Design review of a nanobody against a winged helix-turn-helix domain-containing protein

A phenylalanine on a helix, flanked by aliphatic side chains and lying near an N-terminal strand, was the landmark of the site on this winged helix-turn-helix domain-containing protein. No experiment stood behind the structures or binding outcomes described here; all were computed predictions.

Target sequence: MEKATEIKLTKSEQRVFDYMVQFGSITSLEAITDLGNTRLSATIFTLKKKGVVIGGETITVTNRFKEKRYVKRYYIG

Starting nanobody (VHH) sequence: EVQLLESGGGEVQPGGSLRLSCAASGFSIEDYILSWYRQAPGKQREWVSVIDGNDRTRYAESVKGRFTISRDNAKNTLYLQMSSLRAEDTAVYYCTSISMKVSSSGILSSYWGQGTLVTVKP

Folding the sequences together gives this model.
Amino acid sequence: MEKATEIKLTKSEQRVFDYMVQFGSITSLEAITDLGNTRLSATIFTLKKKGVVIGGETITVTNRFKEKRYVKRYYIG
Amino acid sequence: EVQLLESGGGEVQPGGSLRLSCAASGFSIEDYILSWYRQAPGKQREWVSVIDGNDRTRYAESVKGRFTISRDNAKNTLYLQMSSLRAEDTAVYYCTSISMKVSSSGILSSYWGQGTLVTVKP
């Protein structure tokens, strides 16, 4: 016996989900530049509450001044 | 009718190996993100591993290097190869799926199996 659950997403949630499916992950910079979403962590929070399993990791990026910056990267799973 | 059916559970000694299978019917697994979860008695259900439609895999830190998720699209079956098993791996293991496409109505479909018991003796 299967148990089917339908999870209804808002447009913002749908865009973030689709991005993670297509590209494997999403960062806040990508959310802003590619989706116009300035509240990625809130969108990730509501996706998790709805039952989408989302992990996160901190990655290091280097800016043009050779300074290390730390960003959160989210992925399904 | 949609179904996920787990098999392969059983009793093993510490350090042993088991391979879990999850046969899917009613949908093609290649269109879904597939996961394993487990739940030990009295504990919350926890995520174990995931494989997506591009065969990207991730694992919970507690199982990295010991468990391998894989799938066979031709057999419509998800696998979890477990090795170096420990008492803390004792749990009911569930396979799950979530569609990679959100419907035009904004809806994702998710399916869960009934679970298969893995017991690692103390």
């Amino acid at each position: 016996m299967e148990k089917a659950t339908e999870i209804k997403l808002t447009k913002s949630e749908q865009r973030v989900f689709d991005y993670m499916v297509q590209f494997g992950s999403i960062t806040s910079l990508e959310a802003i530049t590619d989706l116009g979403n300035t509240r990625l962590s809130a969108t990730i929070f509501t996706l998790k509450k709805k039952g989408v399993v989302i992990g996160g990791e901190t990655i290091t990026v280097t800016n043009r001044f050779k300074e290390k910056r730390y960003v959160k990267r989210y992925y399904i799973g | 009718e949609v179904q996920l059916l787990e098999s392969g559970g059983g009793e093993v000694q510490p350090g042993g190996s088991l391979r879990l299978s999850c046969a899917a019917s009613g949908f093609s697994i290649e269109d879904y993100i597939l996961s394993w979860y487990r739940q030990a008695p009295g504990k919350q259900r926890e995520w174990v591993s995931v494989i997506d439609g591009n065969d990207r895999t991730r694992y919970a830190e507690s199982v990295k290097g010991r468990f391998t998720i894989s799938r066979d699209n031709a057999k419509n079956t998800l696998y979890l190869q477990m090795s170096s098993l420990r008492a803390e791996d004792t749990a009911v293991y569930y396979c799950t799926s979530i569609s990679m496409k959100v419907s035009s109505s904004g809806i994702l479909s998710s399916y869960w199996g009934q679970g298969t018991l893995v017991t690692v003796k103390p």

Numbering ran sequentially along each chain, without an antibody scheme. The binder's CDR3 paired its backbone with target T5, I7 and L9 and laid side chains against the helix bearing that phenylalanine, F17. CDR1, CDR2 and the framework met the region around target V53, Y75, I76 and G77. Each candidate carried replacements in the template, meaning the best binder so far, initially the starting nanobody.

V102P replaced a CDR3 valine that touched target L9, Q14 and F17. Following this replacement, the binder was predicted to bind about as strongly as before, and the template stood. Proline kept only Q14, while binder R56 gained target G24, so the changes may have balanced.

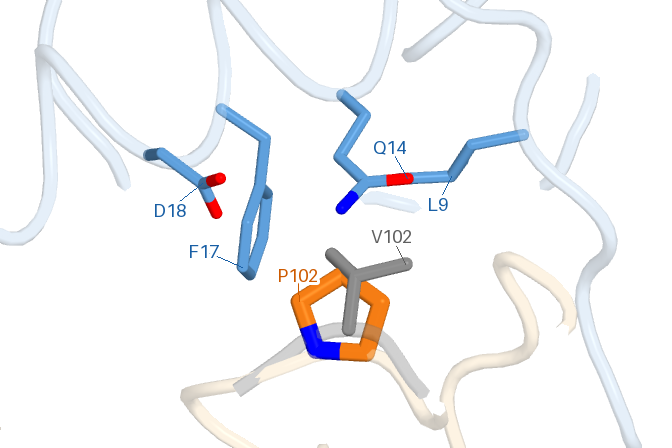
V102P is shown with target L9, Q14, F17 and D18, with the old side chain gray, the new one orange and the target residues blue. The close-ups each come from a single predicted structure, whose polar contacts are dashed; only those that persist from model to model count as bonds in the text.

I107Y enlarged a CDR3 residue that rested on target E6. With it applied, modelled binding was maintained, and the template kept isoleucine. Tyrosine reached target I7 and K8 as well as E6, but covering more of this face of the strand apparently added little.

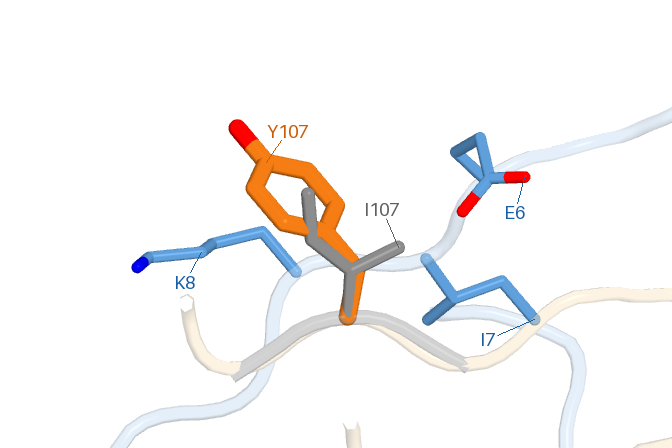
I107Y is shown with target E6, I7 and K8.

R56Y and L108W came together. In CDR2, R56 had hydrogen-bonded to the backbone of target V21 and F23; in CDR3, L108 had paired with the backbone of target I7 and touched L9 and F17. As a variant of the template, this candidate was a far weaker predicted binder and was dropped. It could not be placed reliably on the target. Lost hydrogen bonds or crowding by tryptophan were both plausible causes.

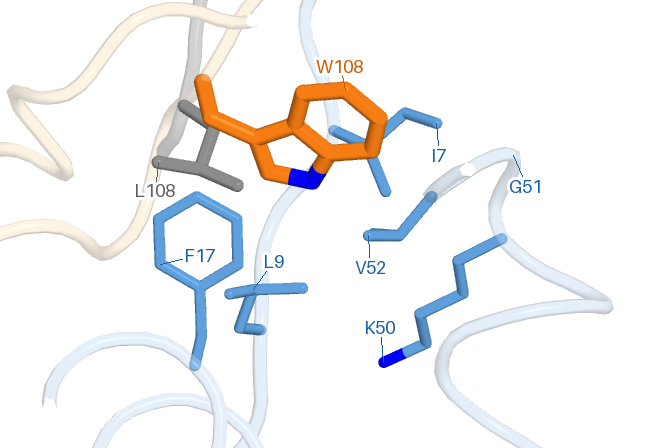
L108W is shown with target I7, L9, F17, K50, G51 and V52.

I98L and S109R changed two CDR3 residues, of which the isoleucine touched target V52 and the serine grazed target T5. The binder bearing both was predicted to engage the target more tightly, and it became the template. L98 now met target F17, R109 formed a salt bridge with target E6, and binder R56 gained target G24. Leucine, branching farther from the backbone, may have suited the aromatic ring, and the charge pair may have helped, but this candidate did not separate them.

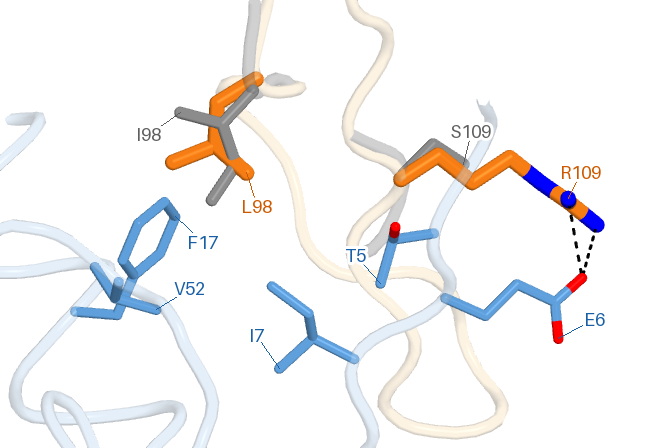
I98L and S109R are shown with target T5, E6, I7, F17 and V52.

The next candidate combined I33L in CDR1 with S99F and R109Q in CDR3. I33 had touched target F17 and I76, S99 had brushed F17, and R109 had paired with target E6. Compared with the template, the trio was predicted to reduce affinity and was set aside. L33 met target V21 and I76, F99 met I7, F17 and V52, and Q109 stayed against E6 without the salt bridge. Binder L108 gained a contact with target I7, but binder L98, M100 and V102 lost target F17, V21 and Q14 respectively. The new ring may have displaced its neighbors, although its effect was not isolated.

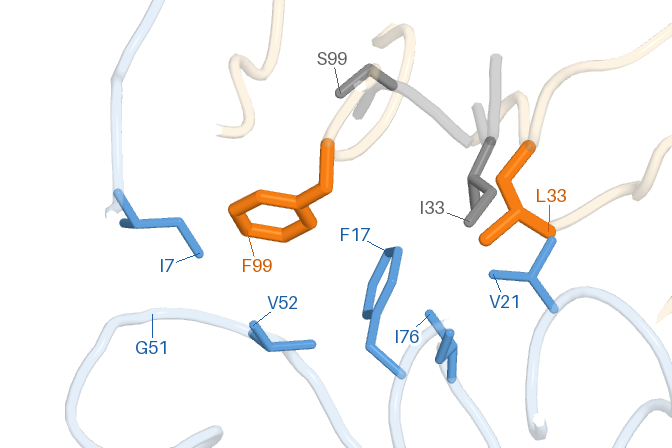
I33L and S99F are shown with target I7, F17, V21, G51, V52 and I76.

S99P and V102P put two prolines into CDR3, where serine had skimmed target F17 and valine had touched target L9, Q14 and F17. According to the prediction, the pair made the binder no better or worse at holding the target, so the template stood. P99 remained at the edge of F17, P102 touched only F17, and binder I107 lost a contact with target K8. Any benefit from a stiffer loop may have been spent on lost contacts.

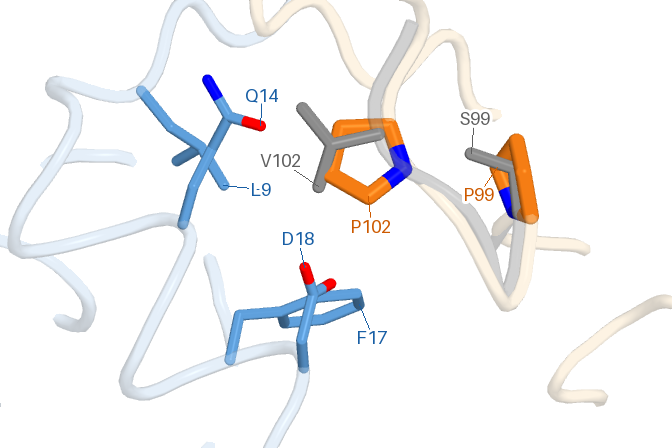
S99P and V102P are shown with target L9, Q14, F17 and D18.

M100L changed the CDR3 methionine lying against target V21. Following the replacement, the binder was expected to bind as strongly as before, and the template was unchanged. Leucine made the same contact, suggesting that either medium-sized hydrophobic side chain could cover this valine.

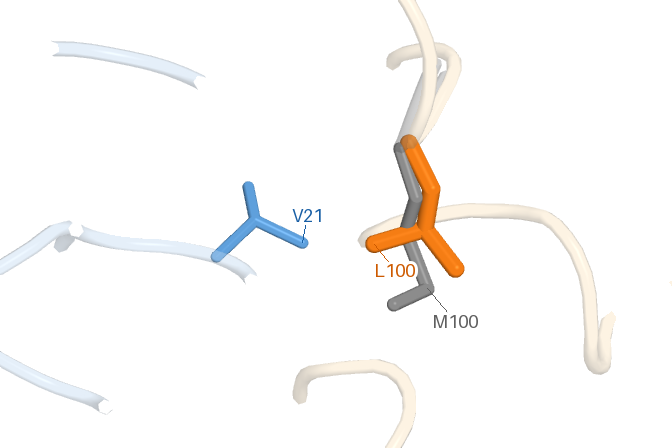
M100L is shown with target V21.

L108W was then made alone, at the leucine that paired with target I7 and touched L9 and F17. With it applied, computed binding was reduced, and leucine stayed. Tryptophan kept the backbone hydrogen bond and touched target I7, L9, F17 and V52, while binder I107 lost target K8. Despite its wider reach, the indole probably fitted this hydrophobic patch poorly, which could also have contributed to the earlier loss alongside R56Y.

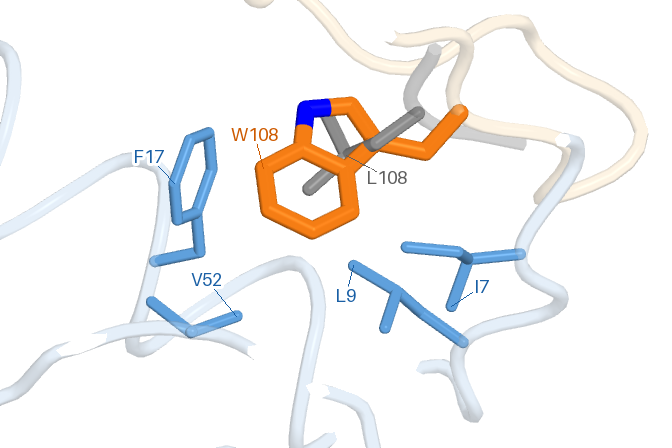
L108W is shown with target I7, L9, F17 and V52.

R109T removed the CDR3 arginine that formed the salt bridge with target E6. As a variant of the template, it was an about equally effective binder in the prediction and was not adopted. Threonine made only glancing contact with target T5 and E6, implying that the bridge was worth little, as is common for charge pairs exposed to water.

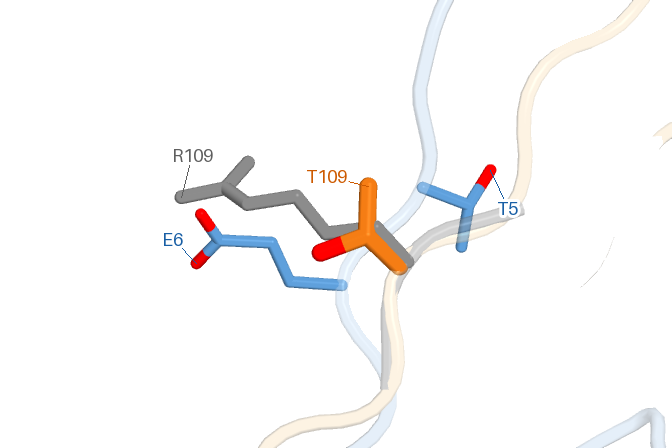
R109T is shown with target T5 and E6.

R58M and G106E were tried together. R58 in CDR2 had formed a salt bridge with target E57 and leaned on Y75, while G106 in CDR3 had shared a backbone hydrogen bond with target L9. The binder bearing both was predicted to engage the target far less tightly than the template and was discarded. No dependable bound arrangement emerged, so contacts could not explain the loss. The arginine may have mattered, or the loop may have needed glycine's small size and backbone freedom.

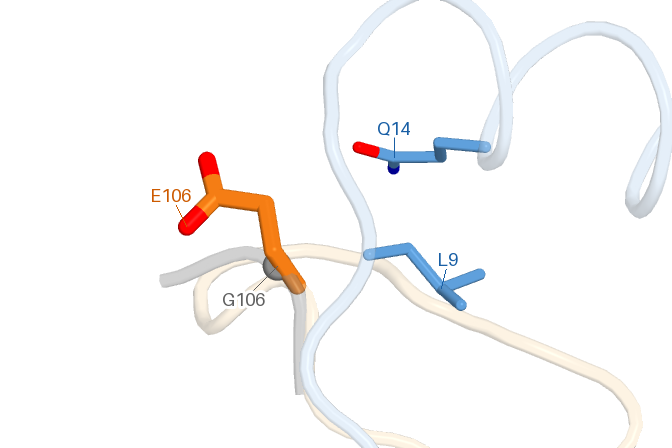
G106E is shown with target L9 and Q14.

R109D reversed the charge of the arginine paired with target E6. Compared with the template, it was predicted to preserve affinity, and arginine remained. Aspartate put a negative charge near E6 without an evident penalty, further suggesting that charge at this position counted for little.

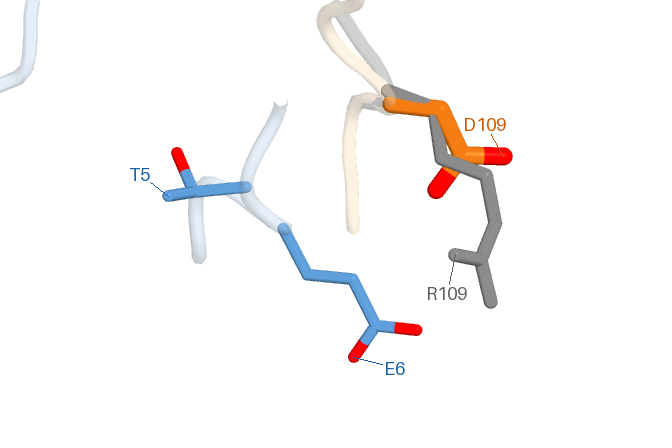
R109D is shown with target T5 and E6.

R109Q, now alone, exchanged the same partner of target E6 for a neutral amide. According to the prediction, it left the binder no better or worse at holding the target, and the template stood. Glutamine lay against E6 and hydrogen-bonded to it. The earlier triple replacement therefore probably suffered from I33L, S99F or the combination.

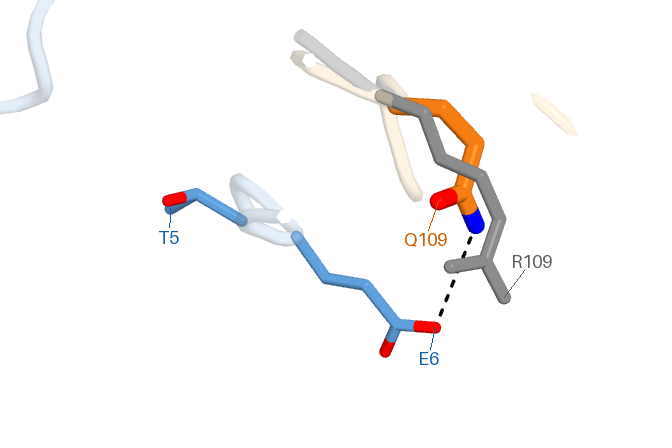
R109Q is shown with target T5 and E6.

V102P was made alone on the template carrying L98 and R109, where valine still touched target L9, Q14 and F17. Following the replacement, the binder was predicted to bind more strongly and became the template. Proline touched both Q14 and F17, while binder I107 lost target K8. Proline may have steadied the loop against the helix. In its two earlier, neutral appearances it had met only one of those helix residues, so its value seemed to depend on the surrounding loop.

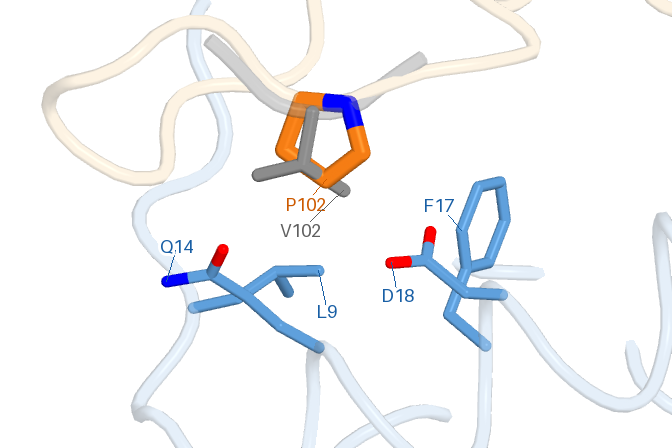
V102P is shown with target L9, Q14, F17 and D18.

P102V and S110V changed the proline against target Q14 and F17 and the CDR3 serine whose backbone paired with target T5. With both applied, modelled binding was reduced, and neither was kept. V102 touched target L9, Q14 and F17, V110 retained the backbone bond, and binder I107 regained target K8. The contacts offered no clear explanation. Undoing the proline was a likely cause, leaving the effect of S110V uncertain.

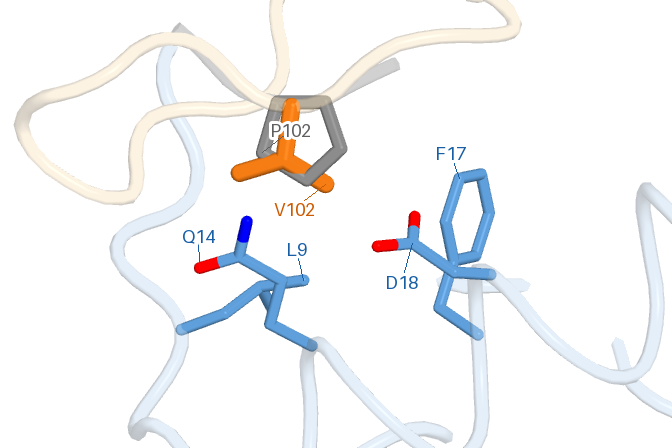
P102V is shown with target L9, Q14, F17 and D18.

D52M in CDR2 came with M100L and S103D in CDR3. Neither D52 nor S103 had any consistent contact with the target, while M100 touched target V21. As a variant of the template, this candidate was a stronger predicted binder, and all three replacements were carried forward. M52 reached target V21 and I76, L100 kept V21, D103 found no stable partner, and binder I107 regained target K8. Exchanging a carboxylate for a flexible nonpolar chain beside two aliphatic residues was a plausible source of the gain, especially as M100L had been neutral earlier, but neither D52M nor S103D was tested alone.

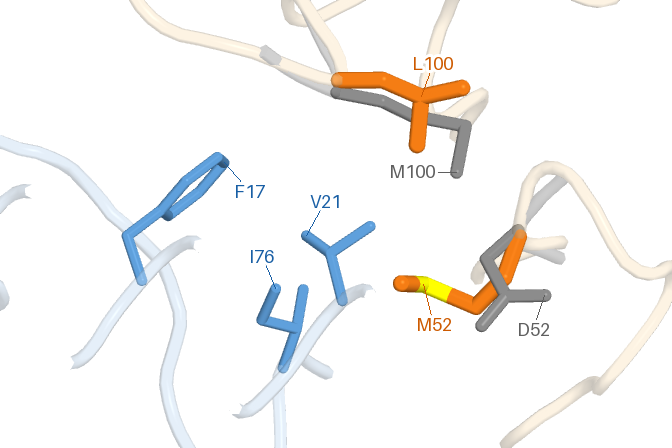
D52M and M100L are shown with target F17, V21 and I76.

I33V shortened the CDR1 residue touching target F17 and I76, while V50Y enlarged the CDR2 residue touching target G77. The binder bearing them was predicted to engage the target far less tightly than the template and was dropped. V33 lost F17 and only grazed I76, Y50 met I76 and G77, and binder framework residue W47 lost target V53. Tyrosine may have wedged the surfaces apart, valine may have left a gap, or both.

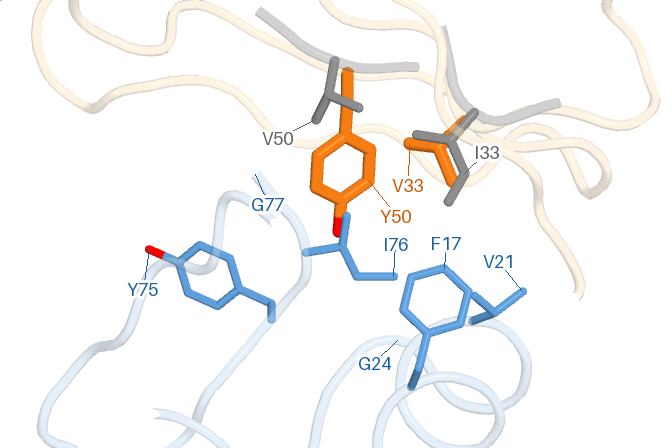
I33V and V50Y are shown with target F17, V21, G24, Y75, I76 and G77.

P102M replaced the CDR3 proline resting on target Q14 and F17. Compared with the template, it was predicted to reduce affinity, and proline stayed. Methionine touched target L9 and Q14 but missed F17. Losing the aromatic contact together with proline's backbone restraint probably outweighed the longer reach.

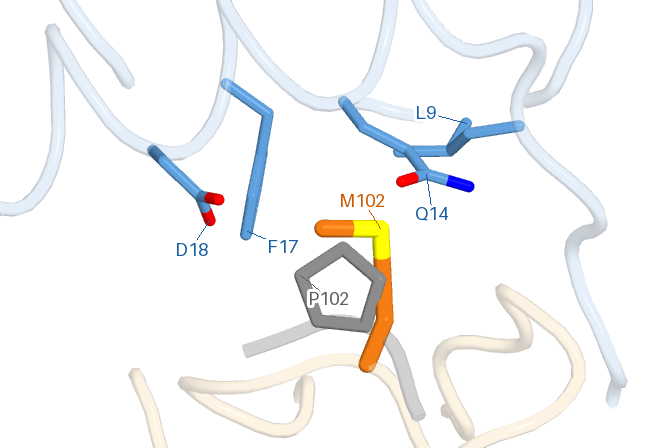
P102M is shown with target L9, Q14, F17 and D18.

The best design overall carried D52M, I98L, M100L, V102P, S103D and S109R. Its predicted binding was far better than that of the starting nanobody, although confidence in its modelled interface was only moderate.

Final sequence: EVQLLESGGGEVQPGGSLRLSCAASGFSIEDYILSWYRQAPGKQREWVSVIMGNDRTRYAESVKGRFTISRDNAKNTLYLQMSSLRAEDTAVYYCTSLSLKPDSSGILRSYWGQGTLVTVKP

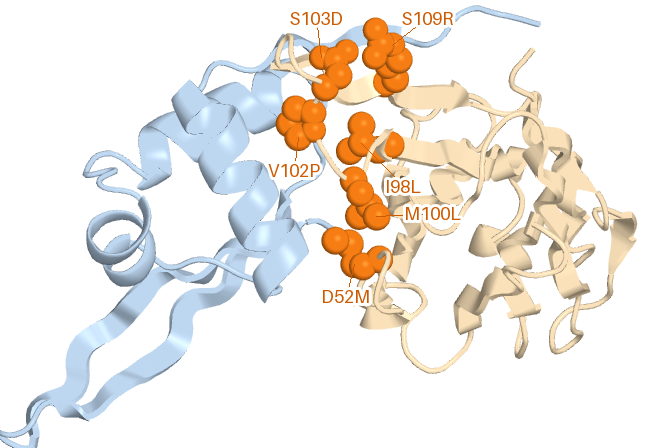
The whole final complex is shown with the target pale blue, the binder pale orange and the side chains that differ from the start as orange spheres.

The predictions favored a binder that covered target F17, V21 and I76 with medium-sized hydrophobic side chains, supplied here by I33, M52, L98, L100 and L108. Methionine served as well as leucine at binder position 100. Proline was preferred at position 102 when it could meet both target Q14 and F17. The favored design also paired the backbones of G106, L108 and S110 with target L9, I7 and T5. Along that stretch, binder position 107 accepted tyrosine, and position 109 accepted positive, neutral polar and negative side chains, so a salt bridge to target E6 appeared optional. Binder Y37, W47 and V50 covered target V53 and G77, with binder R56 and R58 against target G24 and Y75.

The predictions disfavored tryptophan at binder position 108 and methionine at 102, each tested alone. They also disfavored the combination containing I33L and S99F, and, most strongly, the pairs R56Y with L108W, R58M with G106E, and I33V with V50Y, although blame within those groups remained unresolved. On the whole, they favored preserving the strand pairing and fitting aliphatic side chains around target F17 over adding large aromatic ones.